# A nanobody against the hydrogenase maturation factor HypA

This site on the bacterial protein HypA poses a problem of mixed chemistry. A helix presents small and hydrophobic side chains alongside charges of both signs, while a neighbouring strand offers isoleucines, an aspartate and a backbone edge available for hydrogen bonding. A binder has to accommodate all of these at once. All structures and outcomes here are computed rather than measured, and real binding may differ.

Target sequence: MHEYSLMEDVVGAILDSLKREGVTQQGAVKEVKLKVGALDIHSSESFAQAFTSLTQGTLLEGARLDLEIVPARITCAKCGYSGDIGVGEADGHQAEPVVECPQCGEPCVVTGGRGIHPIDIIIED

Starting nanobody (VHH, 122 residues): DVQLVESGGGSVQAGGSLRLSCAASGRTEELADAAWFRQAPGKEREFVVAIRLKDGSTSYADSVKGRFTISVDNAKDTVYLQMNSLKPEDTAVYYCAALYRPPRSRRLRLYWGLGTQVTVSS

Co-folded model of the target and the binder:
Amino acid sequence: MHEYSLMEDVVGAILDSLKREGVTQQGAVKEVKLKVGALDIHSSESFAQAFTSLTQGTLLEGARLDLEIVPARITCAKCGYSGDIGVGEADGHQAEPVVECPQCGEPCVVTGGRGIHPIDIIIED
Amino acid sequence: DVQLVESGGGSVQAGGSLRLSCAASGRTEELADAAWFRQAPGKEREFVVAIRLKDGSTSYADSVKGRFTISVDNAKDTVYLQMNSLKPEDTAVYYCAALYRPPRSRRLRLYWGLGTQVTVSS
């Protein structure tokens, strides 16, 4: 749940991959497309700001971050409601977070909404 | 798409050996390289080894040279990490990563696994 620490891992992995592929030109990377689970972060804005901070002085400086949030889900066993759970709408620290059904109030287990895969790196020659 | 699944982690005494596997599934024919990384508690993620799948060339971190060997079984779409002469300092979660780059593409796609725990006791 450490947004800065999670972004450190992402940035490190990208930079290592660029080095192995021989991408060394500053400004070559134009965009990073990243999917992150809604339960893995508290703020998409803070997570995106971490990208900017951690990429300064690296090959990724100036690259645009295209951040996609993968929502978690609930399905209410009592009334049949089904819906998405976004960033900050459940406690991602819990292995099985629970929220109240917005339709009937029944406690529902939150599923999905975790992980960062895959990462797209867009470069220009 | 590609999925990566690591296996082979566990506990071993110092001086022992383990073999990690990274099985790739899905559209694996255009993967350009595979790599292993590791992260010990409270430390930054560390590069361990990479292999270029086209020609088999390898690059090892200095800390593992001579002790670790990466290999590939193309028939099984699996990358292995043979770890010999293990030290307590090798204790970490080991992650497999693979880079997808089709020919003439301006897009790289990085896949990584969930990791497998390696514990080396003295």

Numbering is sequential along each chain rather than by an antibody scheme. In the starting model, the binder's CDR3 loop runs along the target strand from Ile119 to Ile123, while framework and CDR residues meet the helix from Asp9 to Glu21. Mutations are always in the binder. Each candidate is built on and compared with the reference, the best design so far.

## 1. Leu108Gly

The Leu108Gly candidate is scored against the reference, and its predicted binding is judged far worse. In CDR3, Leu108 rests against target Ile121 and forms a backbone hydrogen bond with it. With glycine, no reliable binding mode emerges. Glycine could still make that bond, so the likely costs are lost hydrophobic contact and a floppier backbone.

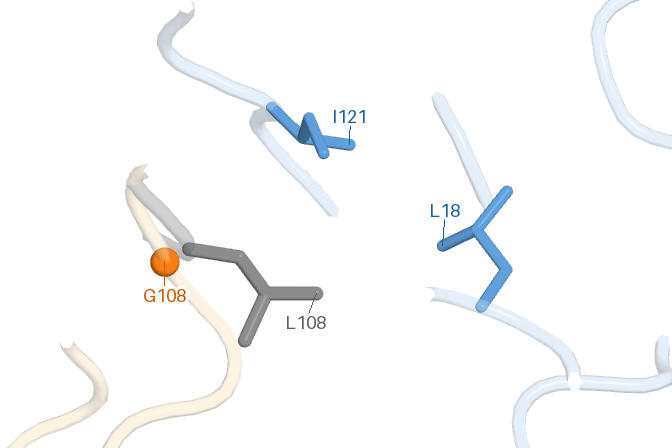
Leu108Gly laid onto the earlier pose near target Leu18 and Ile121, with the old side chain in gray, the new residue in orange and target residues in blue. Here and below, any dashes link polar atoms that lie close in one sampled model; a bond that most other predictions lack is treated as absent in the text.

## 2. Leu99Phe and Leu110Glu

Set against the reference, the candidate with Leu99Phe and Leu110Glu is predicted to be far inferior. In CDR3, Leu99 touches target Ser17 and Glu21, while Leu110 contacts target Ala13 and Ile119 and pairs with the latter's backbone. The new complex has no dependable pose. A carboxylate among nonpolar groups could be costly, as could a bulky ring against the helix, but their effects cannot be separated.

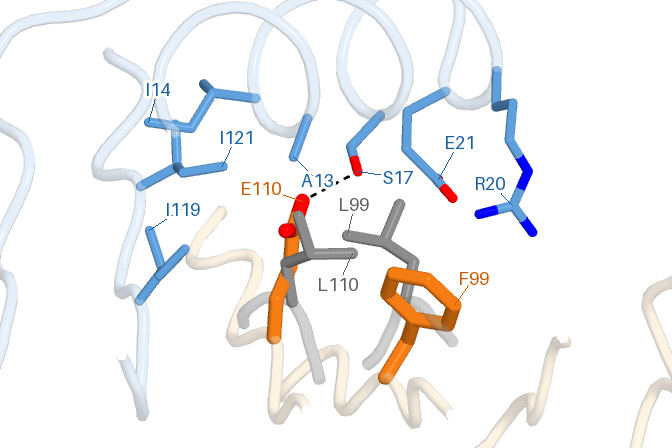
Leu99Phe and Leu110Glu, with target Ala13, Ser17, Glu21 and Ile119.

## 3. Leu110Val

Predicted affinity after Leu110Val is sharply reduced, and the binder cannot be placed with any certainty. Valine is hydrophobic and generally suits strands, but it is shorter than leucine. It may fail to span the space between target Ala13 on the helix and Ile119 on the strand.

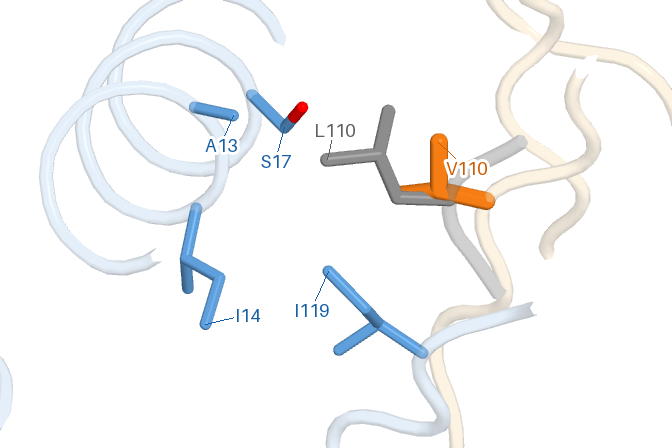
Leu110Val among target Ala13, Ile14, Ser17 and Ile119.

## 4. Leu110Trp

Modelled affinity following Leu110Trp turns out much lower, again without a well-defined complex. The rigid indole is probably too large for the space leucine occupies beside target Ala13 and Ile119. With both a smaller and a larger hydrophobic residue faring badly, shape appears to matter here.

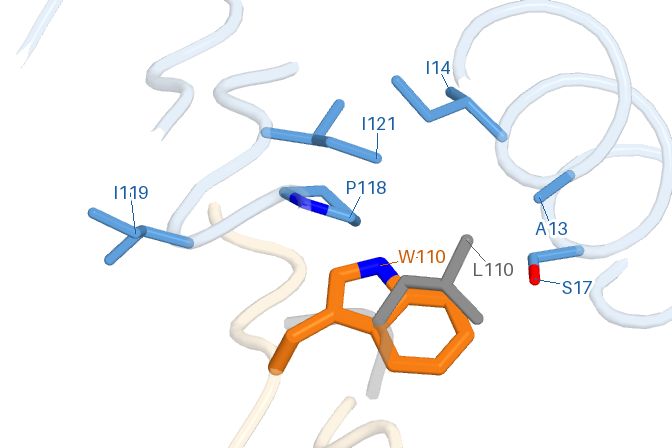
Leu110Trp near target Ala13, Ile14, Ile119 and Ile121.

## 5. Arg106Asn

With Arg106Asn, the expected affinity rises. Arg106 in CDR3 meets the target only through a backbone hydrogen bond with Ile123. Asparagine keeps this bond and also nestles against Ile123, while framework Trp112 gains contact with target Ile119. The compact side chain may let the loop sit closer along the strand. This candidate becomes the reference.

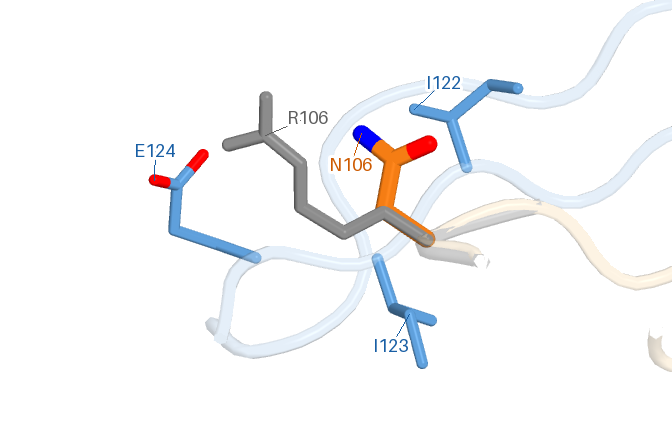
Arg106Asn beside target Ile122, Ile123 and Glu124.

## 6. Asn106Trp

The Asn106Trp candidate is judged far worse than the reference in predicted binding. Asparagine's contact and backbone bond with target Ile123 give way to an uncertain pose. Arginine is also large and allows a defined complex, so tryptophan's rigid, aromatic bulk is a likelier problem than length alone.

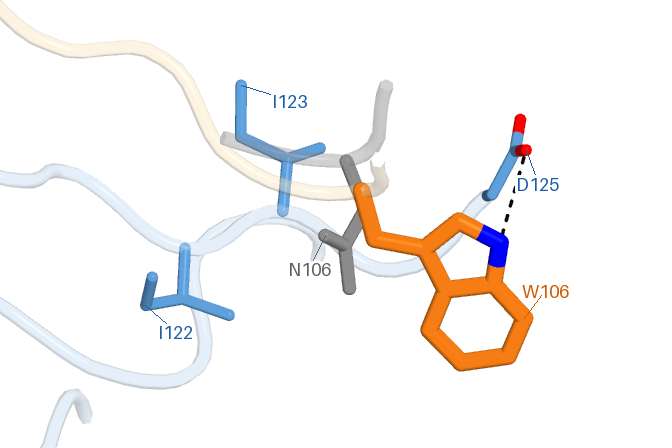
Asn106Trp near target Ile122, Ile123 and Asp125.

## 7. Leu108Gly

Leu108Gly, now in the Asn106 background, gives modelled binding far inferior to the reference. Leu108 here touches target Glu21 as well as Ile121, with its backbone bond intact. Removing the side chain again leaves no credible pose, so Asn106 does not appear to compensate for it.

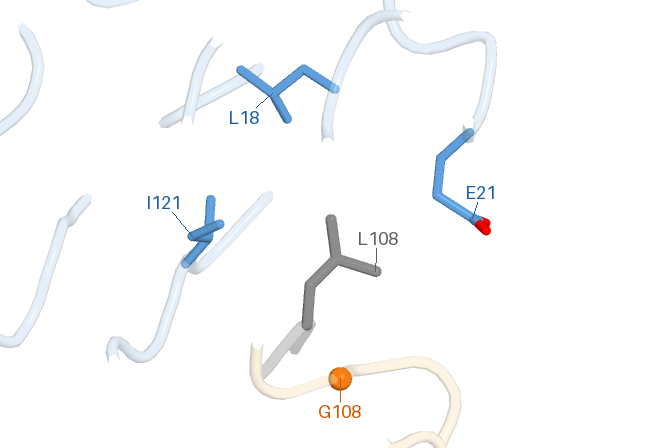
Leu108Gly laid onto the earlier pose, with target Leu18, Glu21 and Ile121.

## 8. Leu99Met

Computed affinity after Leu99Met is reduced. Methionine touches target Ser17 and Glu21 just as leucine does, so the contacts do not explain the loss. Its more flexible chain may cost more to hold in place.

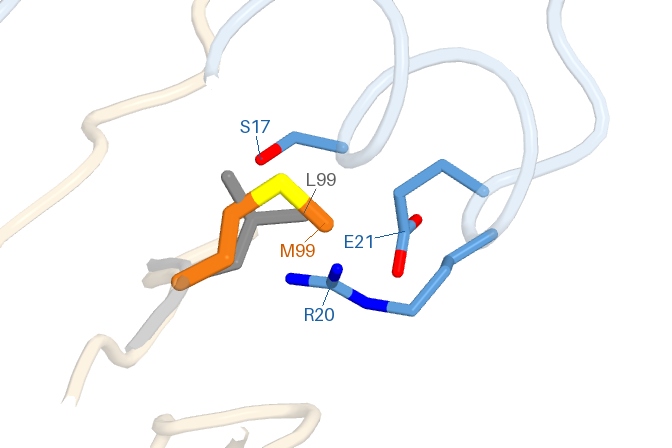
Leu99Met facing target Ser17, Arg20 and Glu21.

## 9. Leu108Val

Predicted affinity following Leu108Val turns out lower. Valine retains the backbone bond and contact with target Ile121 and picks up Ile123, but no longer reaches Glu21 on the helix. The penalty is milder than with glycine, suggesting that a shorter hydrophobic side chain does part of leucine's job.

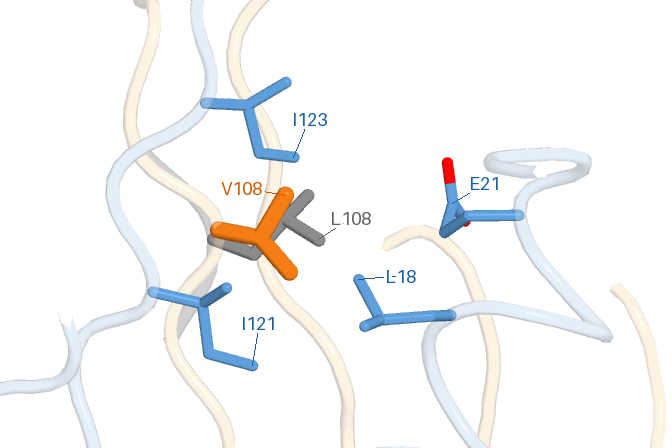
Leu108Val among target Leu18, Glu21, Ile121 and Ile123.

## 10. Leu110Met

With Leu110Met, the modelled affinity falls. Leu110 in this reference touches target Ala13, Ser17 and Ile119. Methionine keeps Ala13 and the backbone bond to Ile119 but loses the other packing. Framework Phe37 gains target Ala13, while Trp112 loses contact with target Val10 and Ile116. Methionine's similarity to leucine in volume may explain why it fares better than valine or tryptophan, though its unbranched chain seems a poorer fit than leucine's.

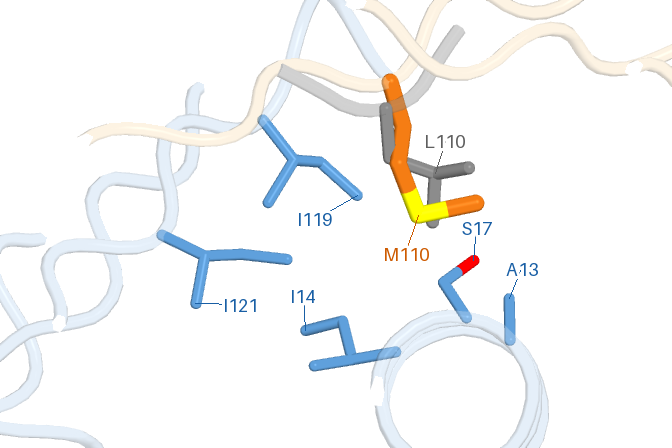
Leu110Met near target Ala13, Ile14, Ser17 and Ile119.

## 11. Ala32Val

The Ala32Val candidate is scored against the reference, and its predicted binding is judged about equivalent. Ala32 in CDR1 only grazes target Glu21, whereas valine makes fuller contact, and framework Arg45 gains a hydrogen bond to the backbone of target Gly12. Extra nonpolar surface beside a charged residue may be worth little. Ala32 stays.

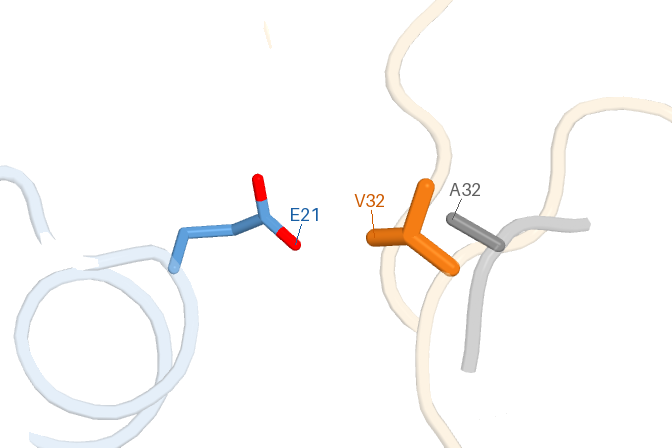
Ala32Val beside target Glu21.

## 12. Asn106Lys and Arg107Asn

Set against the reference, the candidate with Asn106Lys and Arg107Asn is predicted to be superior. Lys106 gives up the backbone bond to target Ile123 and only brushes Ile123 and Asp125. Its CDR3 neighbour Asn107 loses arginine's contact and salt bridge with target Asp120, keeps Ile122, and forms hydrogen bonds to Glu124 and the Ile123 backbone.

The bond to Ile123 thus passes from one residue to the next, and the new arrangement may suit the end of the strand better. Neither mutation can take the credit alone, and both enter the reference.

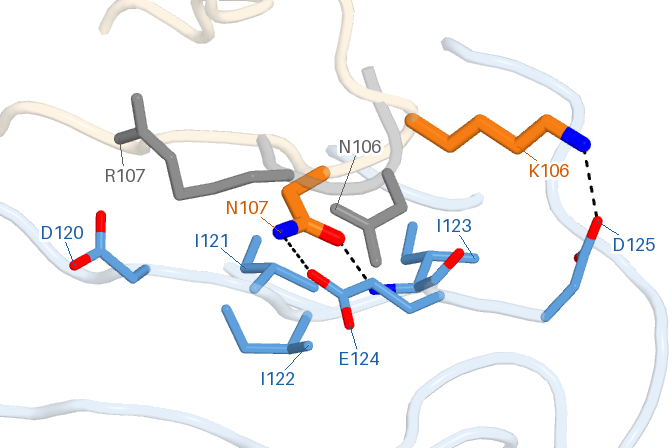
Asn106Lys and Arg107Asn along target Asp120 through Asp125.

## 13. Asp33Tyr and Asn107Gly

Expected affinity after Asp33Tyr and Asn107Gly is greatly reduced, with no trustworthy pose. Asp33 in CDR1 forms a salt bridge with target Arg20 but lies near the like charge of Glu21. Tyrosine replaces that charge with a large ring, while glycine removes the side chain from position 107, beside target Ile122. Crowding at the helix, loosening at the strand or both could be responsible.

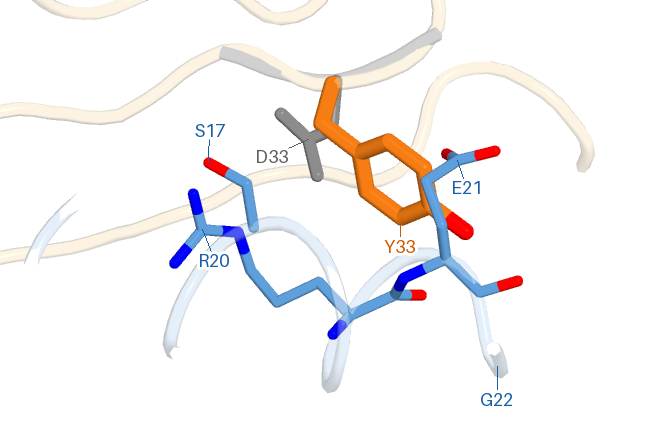
Asp33Tyr laid onto the earlier pose, with target Ser17, Arg20 and Glu21.

## 14. Asp33Trp and Arg109Ile

Computed affinity following Asp33Trp and Arg109Ile turns out far lower, and the binding mode is unresolved. Arg109 in CDR3 lies against target Pro118 and forms a salt bridge with Asp120. Isoleucine cannot supply that charge pairing, and tryptophan likewise cannot replace Asp33's bridge to target Arg20. Each loss is a plausible cause.

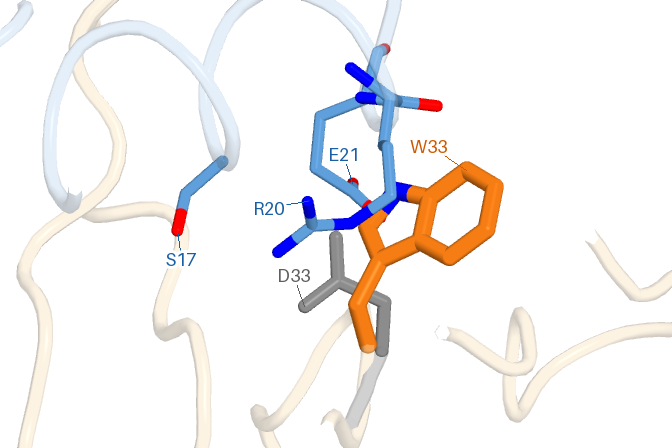
Asp33Trp laid onto the earlier pose, with target Ser17, Arg20 and Glu21.

## 15. Leu99Tyr and Lys106Arg

With Leu99Tyr and Lys106Arg, the predicted affinity falls steeply. Arg106 makes fuller contact with target Ile123 and Asp125 than lysine does and forms a salt bridge with Asp125. Tyr99 keeps target Ser17 but loses Glu21. Elsewhere, Asp33 loses its packing against target Arg20, and Leu108 against Ile123. The ring may disturb the fit along the helix, although its effect is not isolated. An added salt bridge does not guarantee a better design.

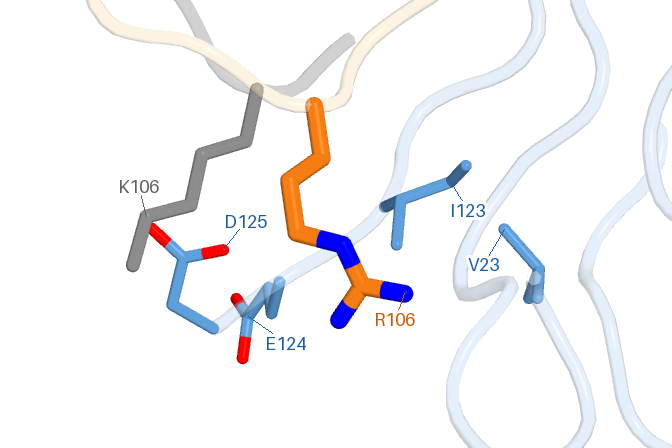
Lys106Arg near target Val23, Ile123, Glu124 and Asp125.

## 16. Lys106Ala and Arg109Met

The candidate with Lys106Ala and Arg109Met is judged far worse than the reference in modelled binding, and no clear pose is found. Lys106 has only glancing contacts with the target, whereas Arg109 engages Pro118 and Asp120. Methionine offers length without charge, making the missing salt bridge a suspect. However, both mutations remove positive charge near an acidic stretch of the target, and either could matter.

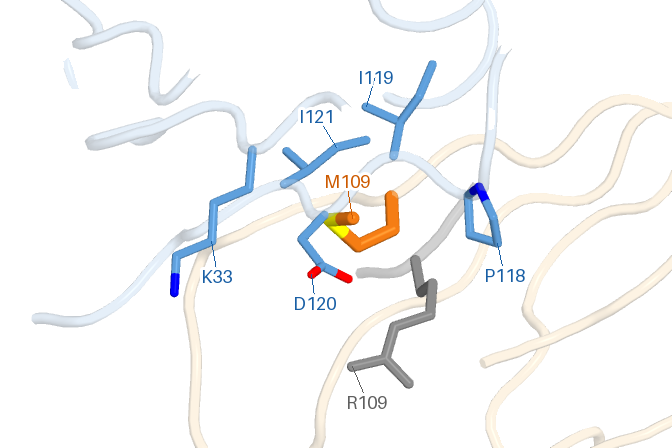
Arg109Met laid onto the earlier pose, with target Pro118, Ile119 and Asp120.

## 17. Asp33Asn

The Asp33Asn candidate is set against the reference, and its predicted binding is superior. Asparagine gives up the contact and salt bridge with target Arg20, and instead forms hydrogen bonds to Glu21 and the backbone of Ser17. In the framework, Leu114 gains target Ile116 while Trp112 loses Ala13.

The amide is about the size of the carboxylate but is neutral and can donate hydrogen bonds. Turning repulsion from Glu21 into attraction appears to outweigh the lost bridge. Asn33 joins the reference.

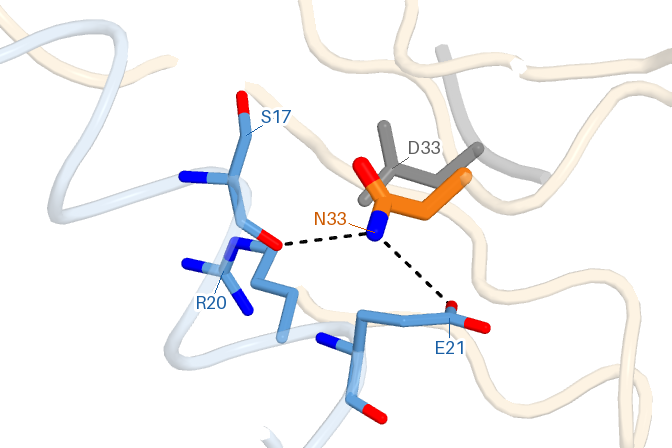
Asp33Asn facing target Ser17, Arg20 and Glu21.

## 18. Arg109Gly

Predicted affinity after Arg109Gly is severely reduced, and the complex has no reliable arrangement. This mutation alone removes the side chain that meets target Pro118 and Asp120. It supports a major role for Arg109, though glycine's flexibility may add to the loss of charge and contact.

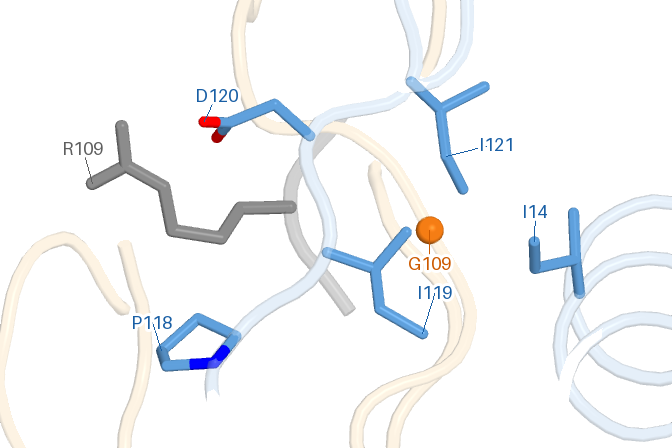
Arg109Gly laid onto the earlier pose, with target Pro118, Ile119 and Asp120.

## The resulting design

The best design overall is candidate 17, which carries Asp33Asn, Arg106Lys (by way of asparagine) and Arg107Asn. It is predicted to bind far better than the starting nanobody, with a well-defined modelled interface.

Final sequence: DVQLVESGGGSVQAGGSLRLSCAASGRTEELANAAWFRQAPGKEREFVVAIRLKDGSTSYADSVKGRFTISVDNAKDTVYLQMNSLKPEDTAVYYCAALYRPPRSKNLRLYWGLGTQVTVSS

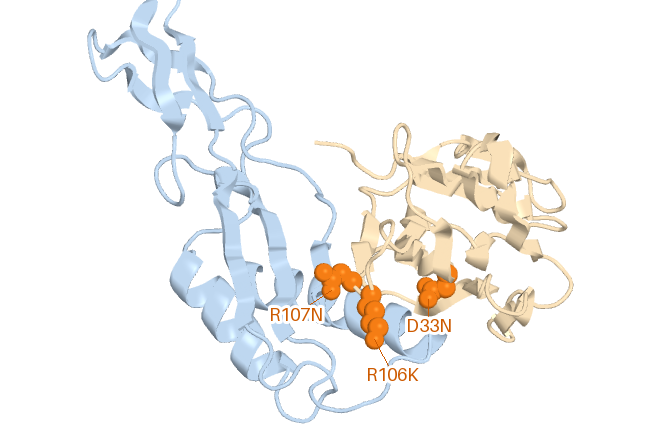
The whole final complex, with the target in pale blue, the binder in pale orange and side chains that differ from the start as orange spheres.

## What the predictions favor

The predictions favor a CDR3 paired with the target strand, with the backbones of binder residues 108 and 110 bonded to target Ile121 and Ile119. Leucine is preferred at both positions. Position 110 appears especially sensitive to shape where helix and strand meet, at target Ala13, Ile14 and Ile119. Between the leucines, Arg109 supplies a long, positive side chain for target Pro118 and Asp120. Framework Trp112 covers target Val10, Ile116 and Ile119, although no candidate tests it.

At the helix, the predictions favor leucine at binder position 99 and a small, neutral hydrogen-bond donor at 33, facing target Ser17 and Glu21. The untested Arg101 provides a counter-charge for Glu21. Near the target's C-terminus, polar residues do well, with Lys106 and Asn107 favored as a pair.

The modelled results argue against glycine at binder positions 108 or 109, resizing Leu110, methionine at 99 or 110, tryptophan at 106, and a negative charge at 33 beside target Glu21. Aromatic residues at 33 and 99 also warrant caution, though they appear only alongside other mutations.